Reshaping a Nanobody Interface on a SprT-like Domain

The target is the SprT-like domain-containing protein of Hoylesella nanceiensis, whose sequence here may be one domain of a longer protein. SprT-like domains are related to zinc metalloproteases. The binder is a nanobody, a single antibody domain that reaches its target mainly through three loops, CDR1, CDR2 and CDR3. Every structure and every outcome below was computed; no affinity was measured, and whether any of these designs really binds is unknown. Residues are numbered sequentially along each chain as shown.

Target sequence: MTVNIEWIAQQFELFNALYFDKVLPTPLFLVSKTKTKLGWFVHKKRFTFRGFRSYDYKIGMSTHYQFTERQAKNILLHEMIHFYIAFKNIKDKSAHGPVFKRLMNQFNNEFGWELTVSVNTKDYKTNETASSAKAKKIKERLILAIE

Starting nanobody: QVQLVESGGGLVQAGDSLRLSCAASGRTIGILAMAWFRQAPGKEREFVAAIKSILRSTYYADSVRGRFTISKDNAKNTVNLRMNSLKSEDTAIYYCAAMLATSGLILDLPENYDYWGQGTQVTVSS

The site on the target is formed by two stretches of chain. One runs from A17 to D21, where a helix gives way to a loop; the other is a helix including L103, Q106, F107, E110 and F111. Y84 lies on a further helix. The surface is largely greasy and aromatic, with acidic D21 and E110 as its charged points.

In the starting model, CDR1 placed I29 against E110 and F111, while G30 made a backbone-to-backbone hydrogen bond with E110. In CDR2, K52 formed a salt bridge with D21, and S57 and Y59 hydrogen-bonded to the same residue. S53 touched F111, I54 lay against Q106, F107 and F111, and L55 met F20 and Y84. The backbone of I54 also hydrogen-bonded to Q106. From CDR3, L105 covered A17 and L18, and A101 touched F111. Framework residue K72 paired with E110.

Step 1. The changes were G30N + S53N + Y59N, two in CDR2 and one in CDR1. It was binding to the target that was assessed, and this variant was predicted to bind less strongly than the working design, which stayed as it was. N30 kept the backbone hydrogen bond to E110. N53, however, gave up the contact S53 had made with F111 and only grazed Q106 and E110, and N59 lost the hydrogen bond Y59 had made to D21. Those losses probably contributed, but the three changes cannot be separated.

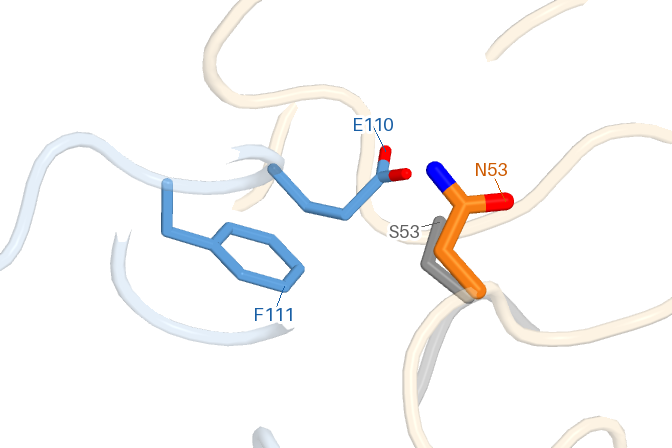
Close-up of S53N beside target residues E110 and F111, with the old side chain in gray, the new one in orange and the target in blue. The close-ups each come from a single predicted structure, whose polar contacts are dashed; some don't hold up in repeat predictions, and the text doesn't count them.

Step 2. The change was K52M, in CDR2. It seemed, by prediction, that this variant bound the target more strongly than the working design, so M52 was carried forward. K52 had held a salt bridge with D21; M52, uncharged, made only slight contact with L18 and D21, and the hydrogen bond from Y59 to D21 disappeared too. In return, the binder's L32 and I54 both reached Y19, and L55 touched D21. The added greasy contact with Y19 may have outweighed the lost polar ones, though the contacts do not settle the matter.

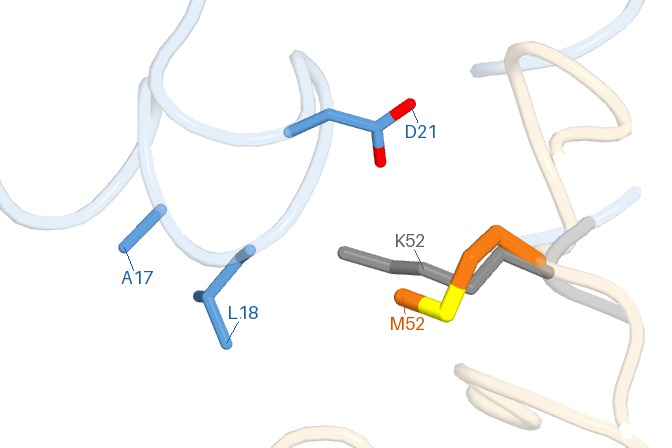
Close-up of K52M with target residues A17, L18 and D21.

Step 3. The change was S53Y, in CDR2. So, this variant versus the working design: it was predicted to bind far more weakly, and S53 was kept. The small serine had rested against F111. With tyrosine there, the model no longer placed the complex reliably, so no new contacts can be read. A likely reason is size, since tyrosine is much bulkier than the serine it replaced.

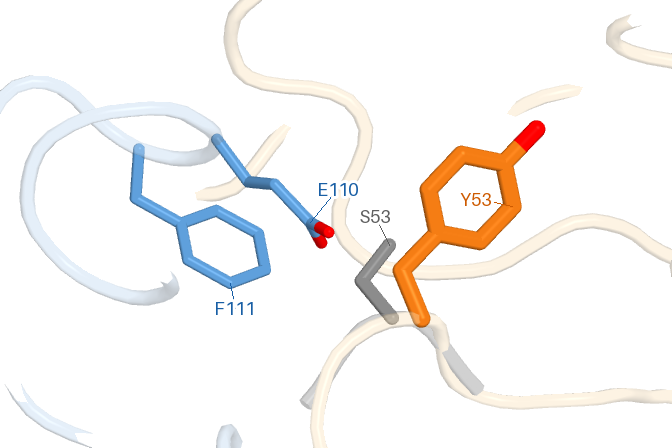
Close-up of S53Y with target residues E110 and F111.

Step 4. Consider G30K + L55Q + L105H, one change in each CDR, which was predicted to worsen binding greatly; none was kept. G30 had supplied the backbone hydrogen bond to E110, L55 had lain against F20, D21 and Y84, and L105 had covered A17 and L18. No trustworthy arrangement of the variant emerged. Two of the changes put polar side chains where leucines had met a greasy surface, which plausibly hurt, but the share of each change is unknown.

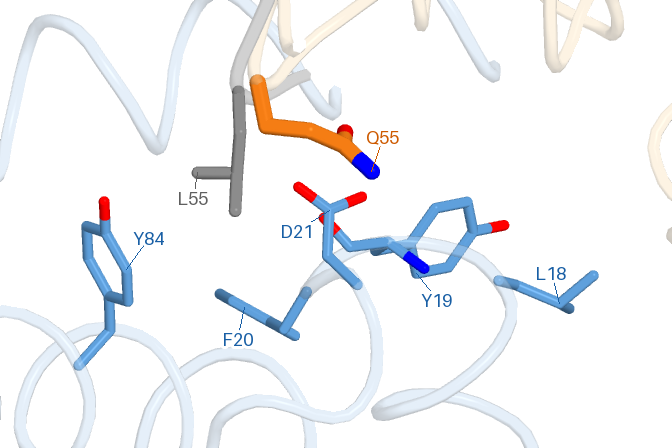
Close-up of L55Q, laid onto the earlier design's pose, with target residues L18, Y19, F20, D21 and Y84.

Step 5. The changes were I54V + R56Q in CDR2 and A101V in CDR3. Binding to the target was again what was assessed, and the variant was predicted to bind far less strongly than the working design, which was left unchanged. I54 had touched Y19, Q106, F107 and F111; the shorter V54 kept only the two phenylalanines, and the backbone hydrogen bond to Q106 was lost. Q56, having no charge, could not keep the salt bridge R56 had made with E110. V101 gained contact with L18, Y19 and F111, and K72 paired with E110, yet these gains did not offset the rest. The changes came together, so the blame stays shared.

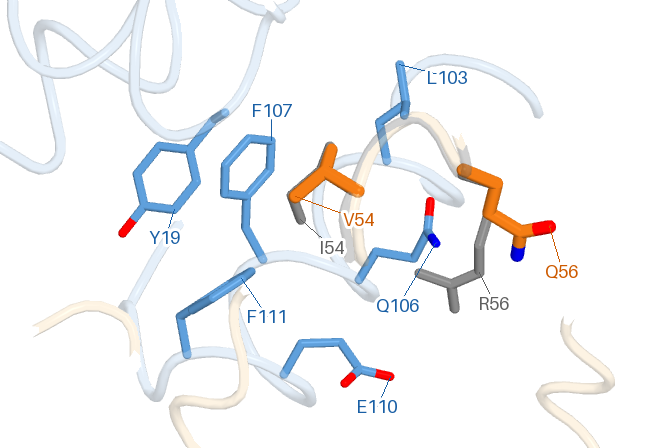
Close-up of I54V and R56Q with target residues Y19, L103, Q106, F107, E110 and F111.

Step 6. The changes were M52K in CDR2 and L109V + D114N in CDR3, the first restoring the lysine of the starting design. It seemed that this variant would bind the target more strongly than the working design, according to the prediction, and all three changes were carried forward. K52 again formed a salt bridge with D21, and its side chain now also hydrogen-bonded to the backbone of A17 and L18. The contacts of L32 with Y19 and L55 with D21 were lost. Positions 109 and 114 had no steady target contact before or after. The lysine's new polar contacts may account for the gain, but this step does not isolate them.

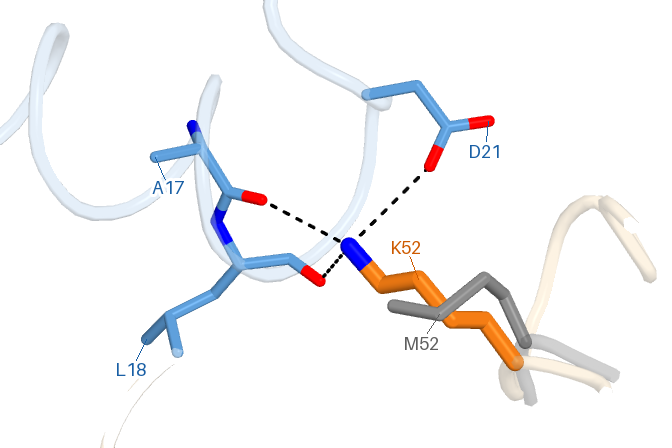
Close-up of M52K with target residues A17, L18 and D21.

Step 7. The changes were G30K in CDR1 and S53Y + S57Y in CDR2. So, the variant versus the working design: far weaker binding was predicted, and all three changes were dropped. K30 lost the backbone hydrogen bond to E110 and made only slight contact with it. Y53 left F111, though its backbone hydrogen-bonded to Q106, while I54 lost its own such bond. Y57 exchanged the hydrogen bond of S57 to D21 for contact with F20 and D21. Y59 also touched D21, and K72 paired with E110. Three larger side chains together may have disturbed a close fit.

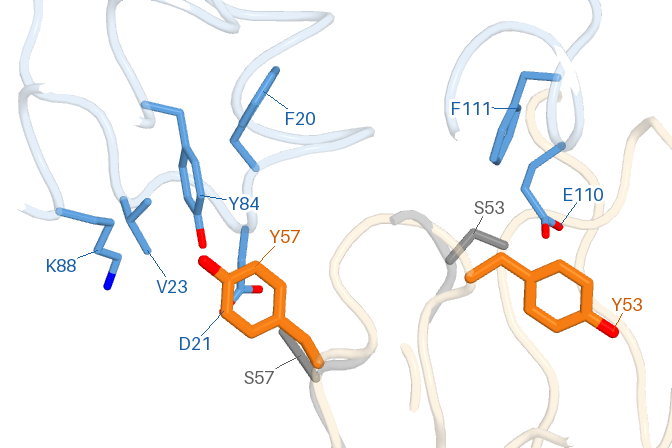
Close-up of S57Y and S53Y with target residues F20, D21, V23, Y84, K88, E110 and F111.

Step 8. Consider I31V + L32S, both in CDR1, which was predicted to worsen binding by a large margin; the working design kept I31 and L32. V31 made the same faint contact with E110 and F111 as I31 had. L32 had lain against L18, whereas S32 touched F111 instead, and A101 moved into contact with L18. Serine is smaller and more polar than leucine, so it probably offers less to this greasy patch, though the two changes were not tested apart.

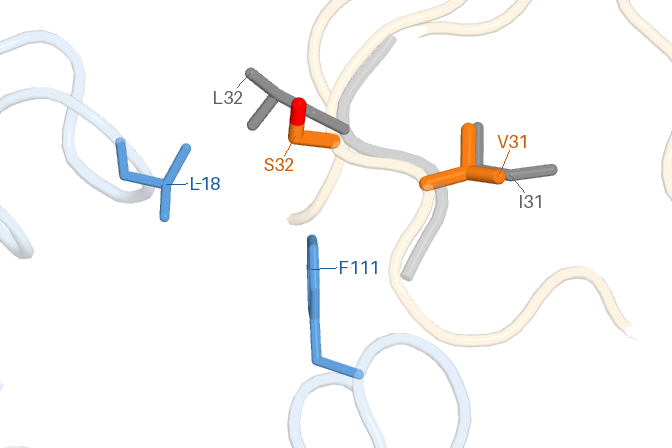
Close-up of L32S and I31V with target residues L18 and F111.

Step 9. The changes were K52R + S53A, neighbours in CDR2. Assessed for binding to the target, this variant was predicted to bind more strongly than the working design, and both changes were carried forward. R52 kept the salt bridge with D21 and the side-chain hydrogen bonds to the backbone of A17 and L18, and lay more fully against D21. A53 kept the contact with F111, and L32 gained one with it. Arginine preserves the positive charge that suits D21, and alanine stays small beside F111; which change mattered more is not known.

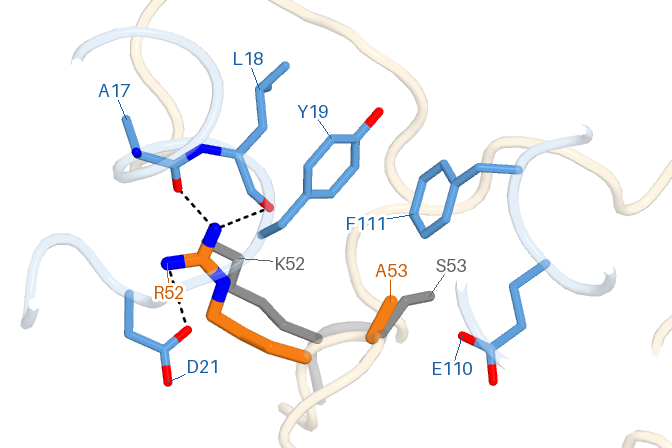
Close-up of K52R and S53A with target residues A17, L18, Y19, D21, E110 and F111.

Step 10. The changes were I54Q in CDR2 and L105W in CDR3. It seemed that this variant would bind the target far less strongly than the working design, by prediction, and neither was kept. I54 had touched Q106, F107 and F111, with backbone hydrogen bonds to Q106 and E110, and L105 had covered A17 and L18. The model could not place the variant dependably. Polar glutamine is a poor match for the two phenylalanines and tryptophan is much larger than leucine, so either could have done the harm.

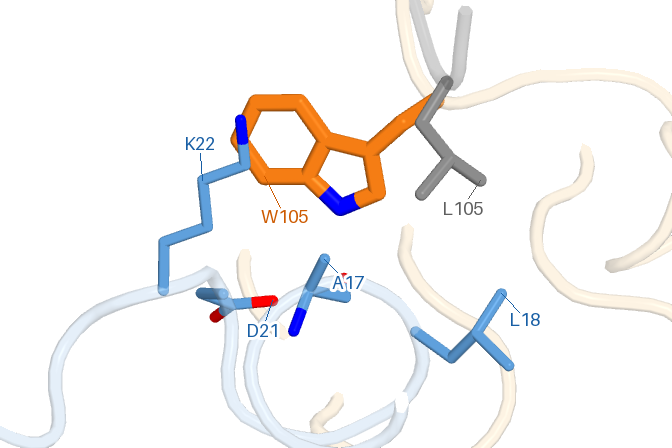
Close-up of L105W, laid onto the earlier design's pose, with target residues A17, L18, D21 and K22.

Step 11. The changes were G30P in CDR1 and R52H in CDR2. So, the variant versus the working design: it was predicted to bind far more weakly, and G30 and R52 remained. At stake were the backbone hydrogen bond from G30 to E110 and the contacts of R52 with A17, L18 and D21. The variant's placement was too uncertain to show what became of them. Proline cannot offer a backbone N–H and histidine is shorter than arginine, but this pair alone does not say which loss counted.

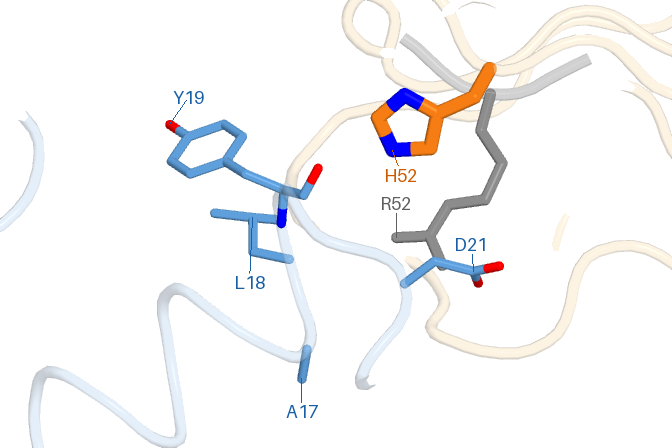
Close-up of R52H with target residues A17, L18, Y19 and D21.

Step 12. Consider G30S, a single change in CDR1, which was predicted to worsen binding greatly; G30 was kept. Glycine had contributed its backbone hydrogen bond to E110. Serine adds only a small side chain, yet the model lost its confidence in the complex. The likeliest reading is that there is little room for any side chain here, although no contacts survive to confirm it.

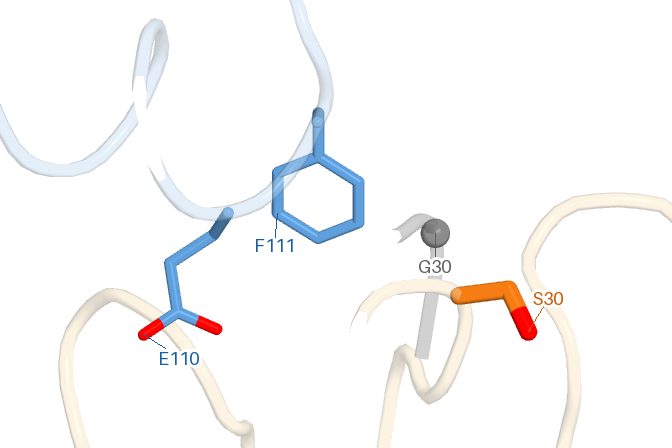
Close-up of G30S with target residues E110 and F111.

Step 13. The change was V109L, in CDR3, returning that position to its starting residue. Binding to the target was assessed, and the variant was predicted to bind about as strongly as the working design, which kept V109. Neither side chain had a steady contact with the target, and the two are similar in character, so the small effect is unsurprising.

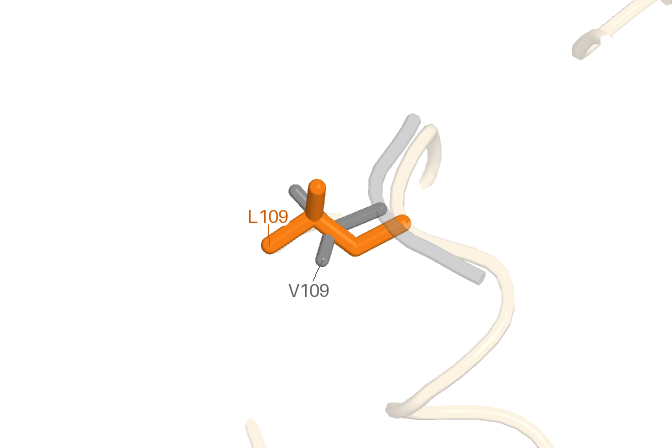
Close-up of V109L, with no target residue near enough to be drawn.

Step 14. The change was L55F, in CDR2. It seemed that this variant would bind the target far less strongly than the working design, as modelled, and L55 was retained. F55 actually touched more of the target, reaching Y19, L103 and F107 as well as F20 and Y84. Elsewhere, I54 lost its backbone hydrogen bonds to Q106 and E110, and S57 lost its bond to D21, while Y59 gained one. The bulkier ring may have been accommodated at its neighbours' expense.

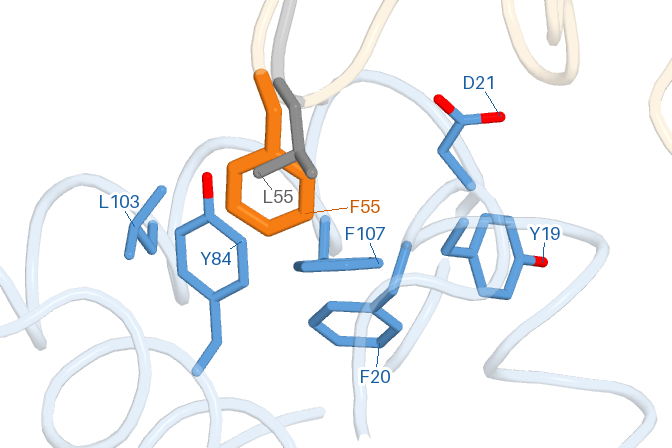
Close-up of L55F with target residues Y19, F20, D21, Y84, L103 and F107.

Step 15. The changes were L32Y in CDR1 and L55H + Y59L in CDR2. So, this variant versus the working design: far weaker binding was predicted, and nothing was carried forward. L32 had touched L18, Y19 and F111, L55 had touched F20 and Y84, and Y59 had made only light contact with D21. No dependable pose was found for the variant. Replacing L55 with a more polar side chain probably did not help, but the three effects are entangled.

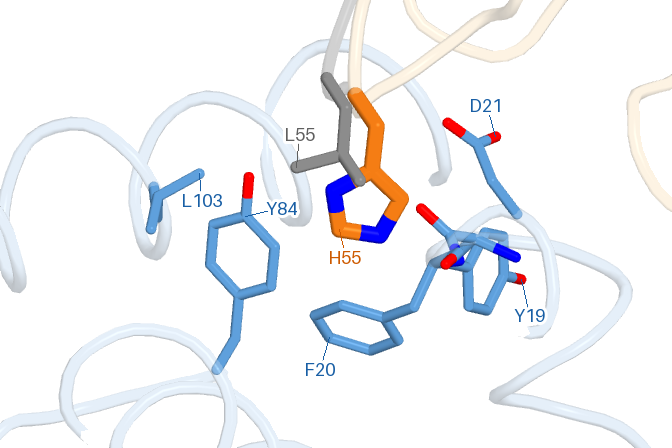
Close-up of L55H, laid onto the earlier design's pose, with target residues Y19, F20, D21, Y84 and L103.

Step 16. Consider R52H, now made alone in CDR2, which was predicted to worsen binding severely; R52 stayed. H52 lost the salt bridge with D21 and the hydrogen bonds to the backbone of A17 and L18, and rested against Y19 instead. L32 lost L18, A53 lost F111, and I54 lost its backbone bond to Q106. Y59 bonding to D21, K72 pairing with E110 and A101 touching L18 did not compensate. Histidine is shorter than arginine and less reliably charged, which probably explains much of the loss.

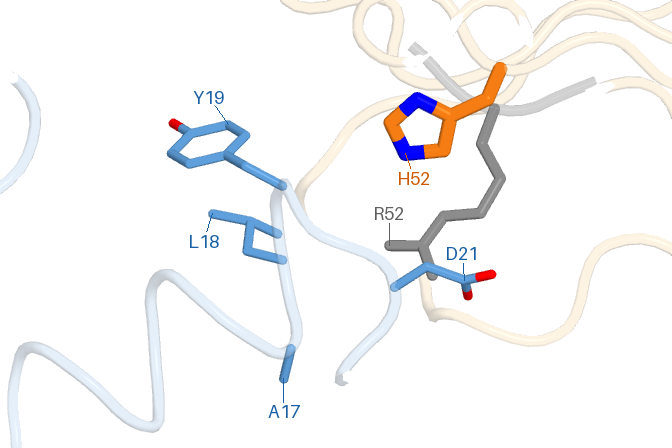
Close-up of R52H with target residues A17, L18, Y19 and D21.

The best design overall was therefore the one reached in step 9. It differs from the start by K52R + S53A + L109V + D114N, and it was predicted to bind far more strongly, with a confidently modelled interface.

Final nanobody: QVQLVESGGGLVQAGDSLRLSCAASGRTIGILAMAWFRQAPGKEREFVAAIRAILRSTYYADSVRGRFTISKDNAKNTVNLRMNSLKSEDTAIYYCAAMLATSGLILDVPENYNYWGQGTQVTVSS

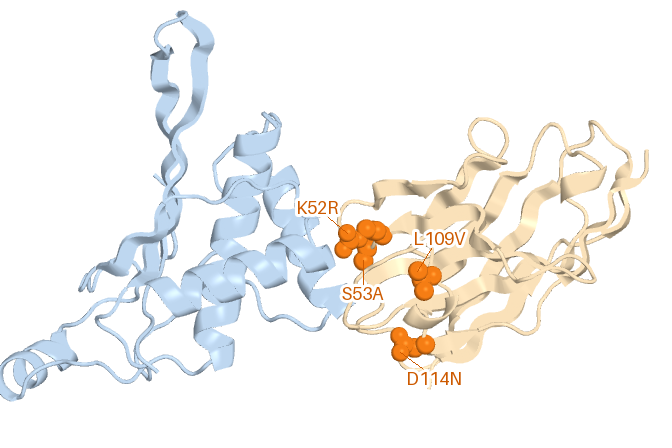
The whole final complex, with the target in pale blue, the binder in pale orange and the side chains that differ from the start as orange spheres.

What does this target want from a binder? The predictions favor a greasy center with a few well-placed polar contacts around it. Position 30 should stay glycine: serine alone was heavily penalized, and asparagine, lysine and proline all appeared in weaker combinations. Position 52 favors a long, positively charged side chain that can reach D21 and the backbone of A17 and L18. Arginine sits in the best design and histidine alone was much worse, yet methionine once beat lysine, so charge is not the whole story. Position 53 should be small beside F111; alanine came through in a favorable pair, while tyrosine alone was very damaging.

Leucine suits position 55, against F20 and Y84. Phenylalanine alone failed badly there despite touching more of the target, a reminder that added contact is not the same as better predicted binding. Isoleucine at 54, facing Q106, F107 and F111, and leucines at 32 and 105, near A17 and L18, also look worth keeping, but their replacements were tested only in combination. The same caution covers R56, which pairs with E110, and S57, which bonds to D21.

Position 109 lies outside the contacts and accepts leucine or valine about equally; the effect of D114N was never isolated. The predictions advise against side chains at position 30, bulk at 53 and 55, and the loss of reach and charge that histidine brings at 52. They also lean, less firmly, against polar replacements for the greasy residues at 32, 54, 55 and 105.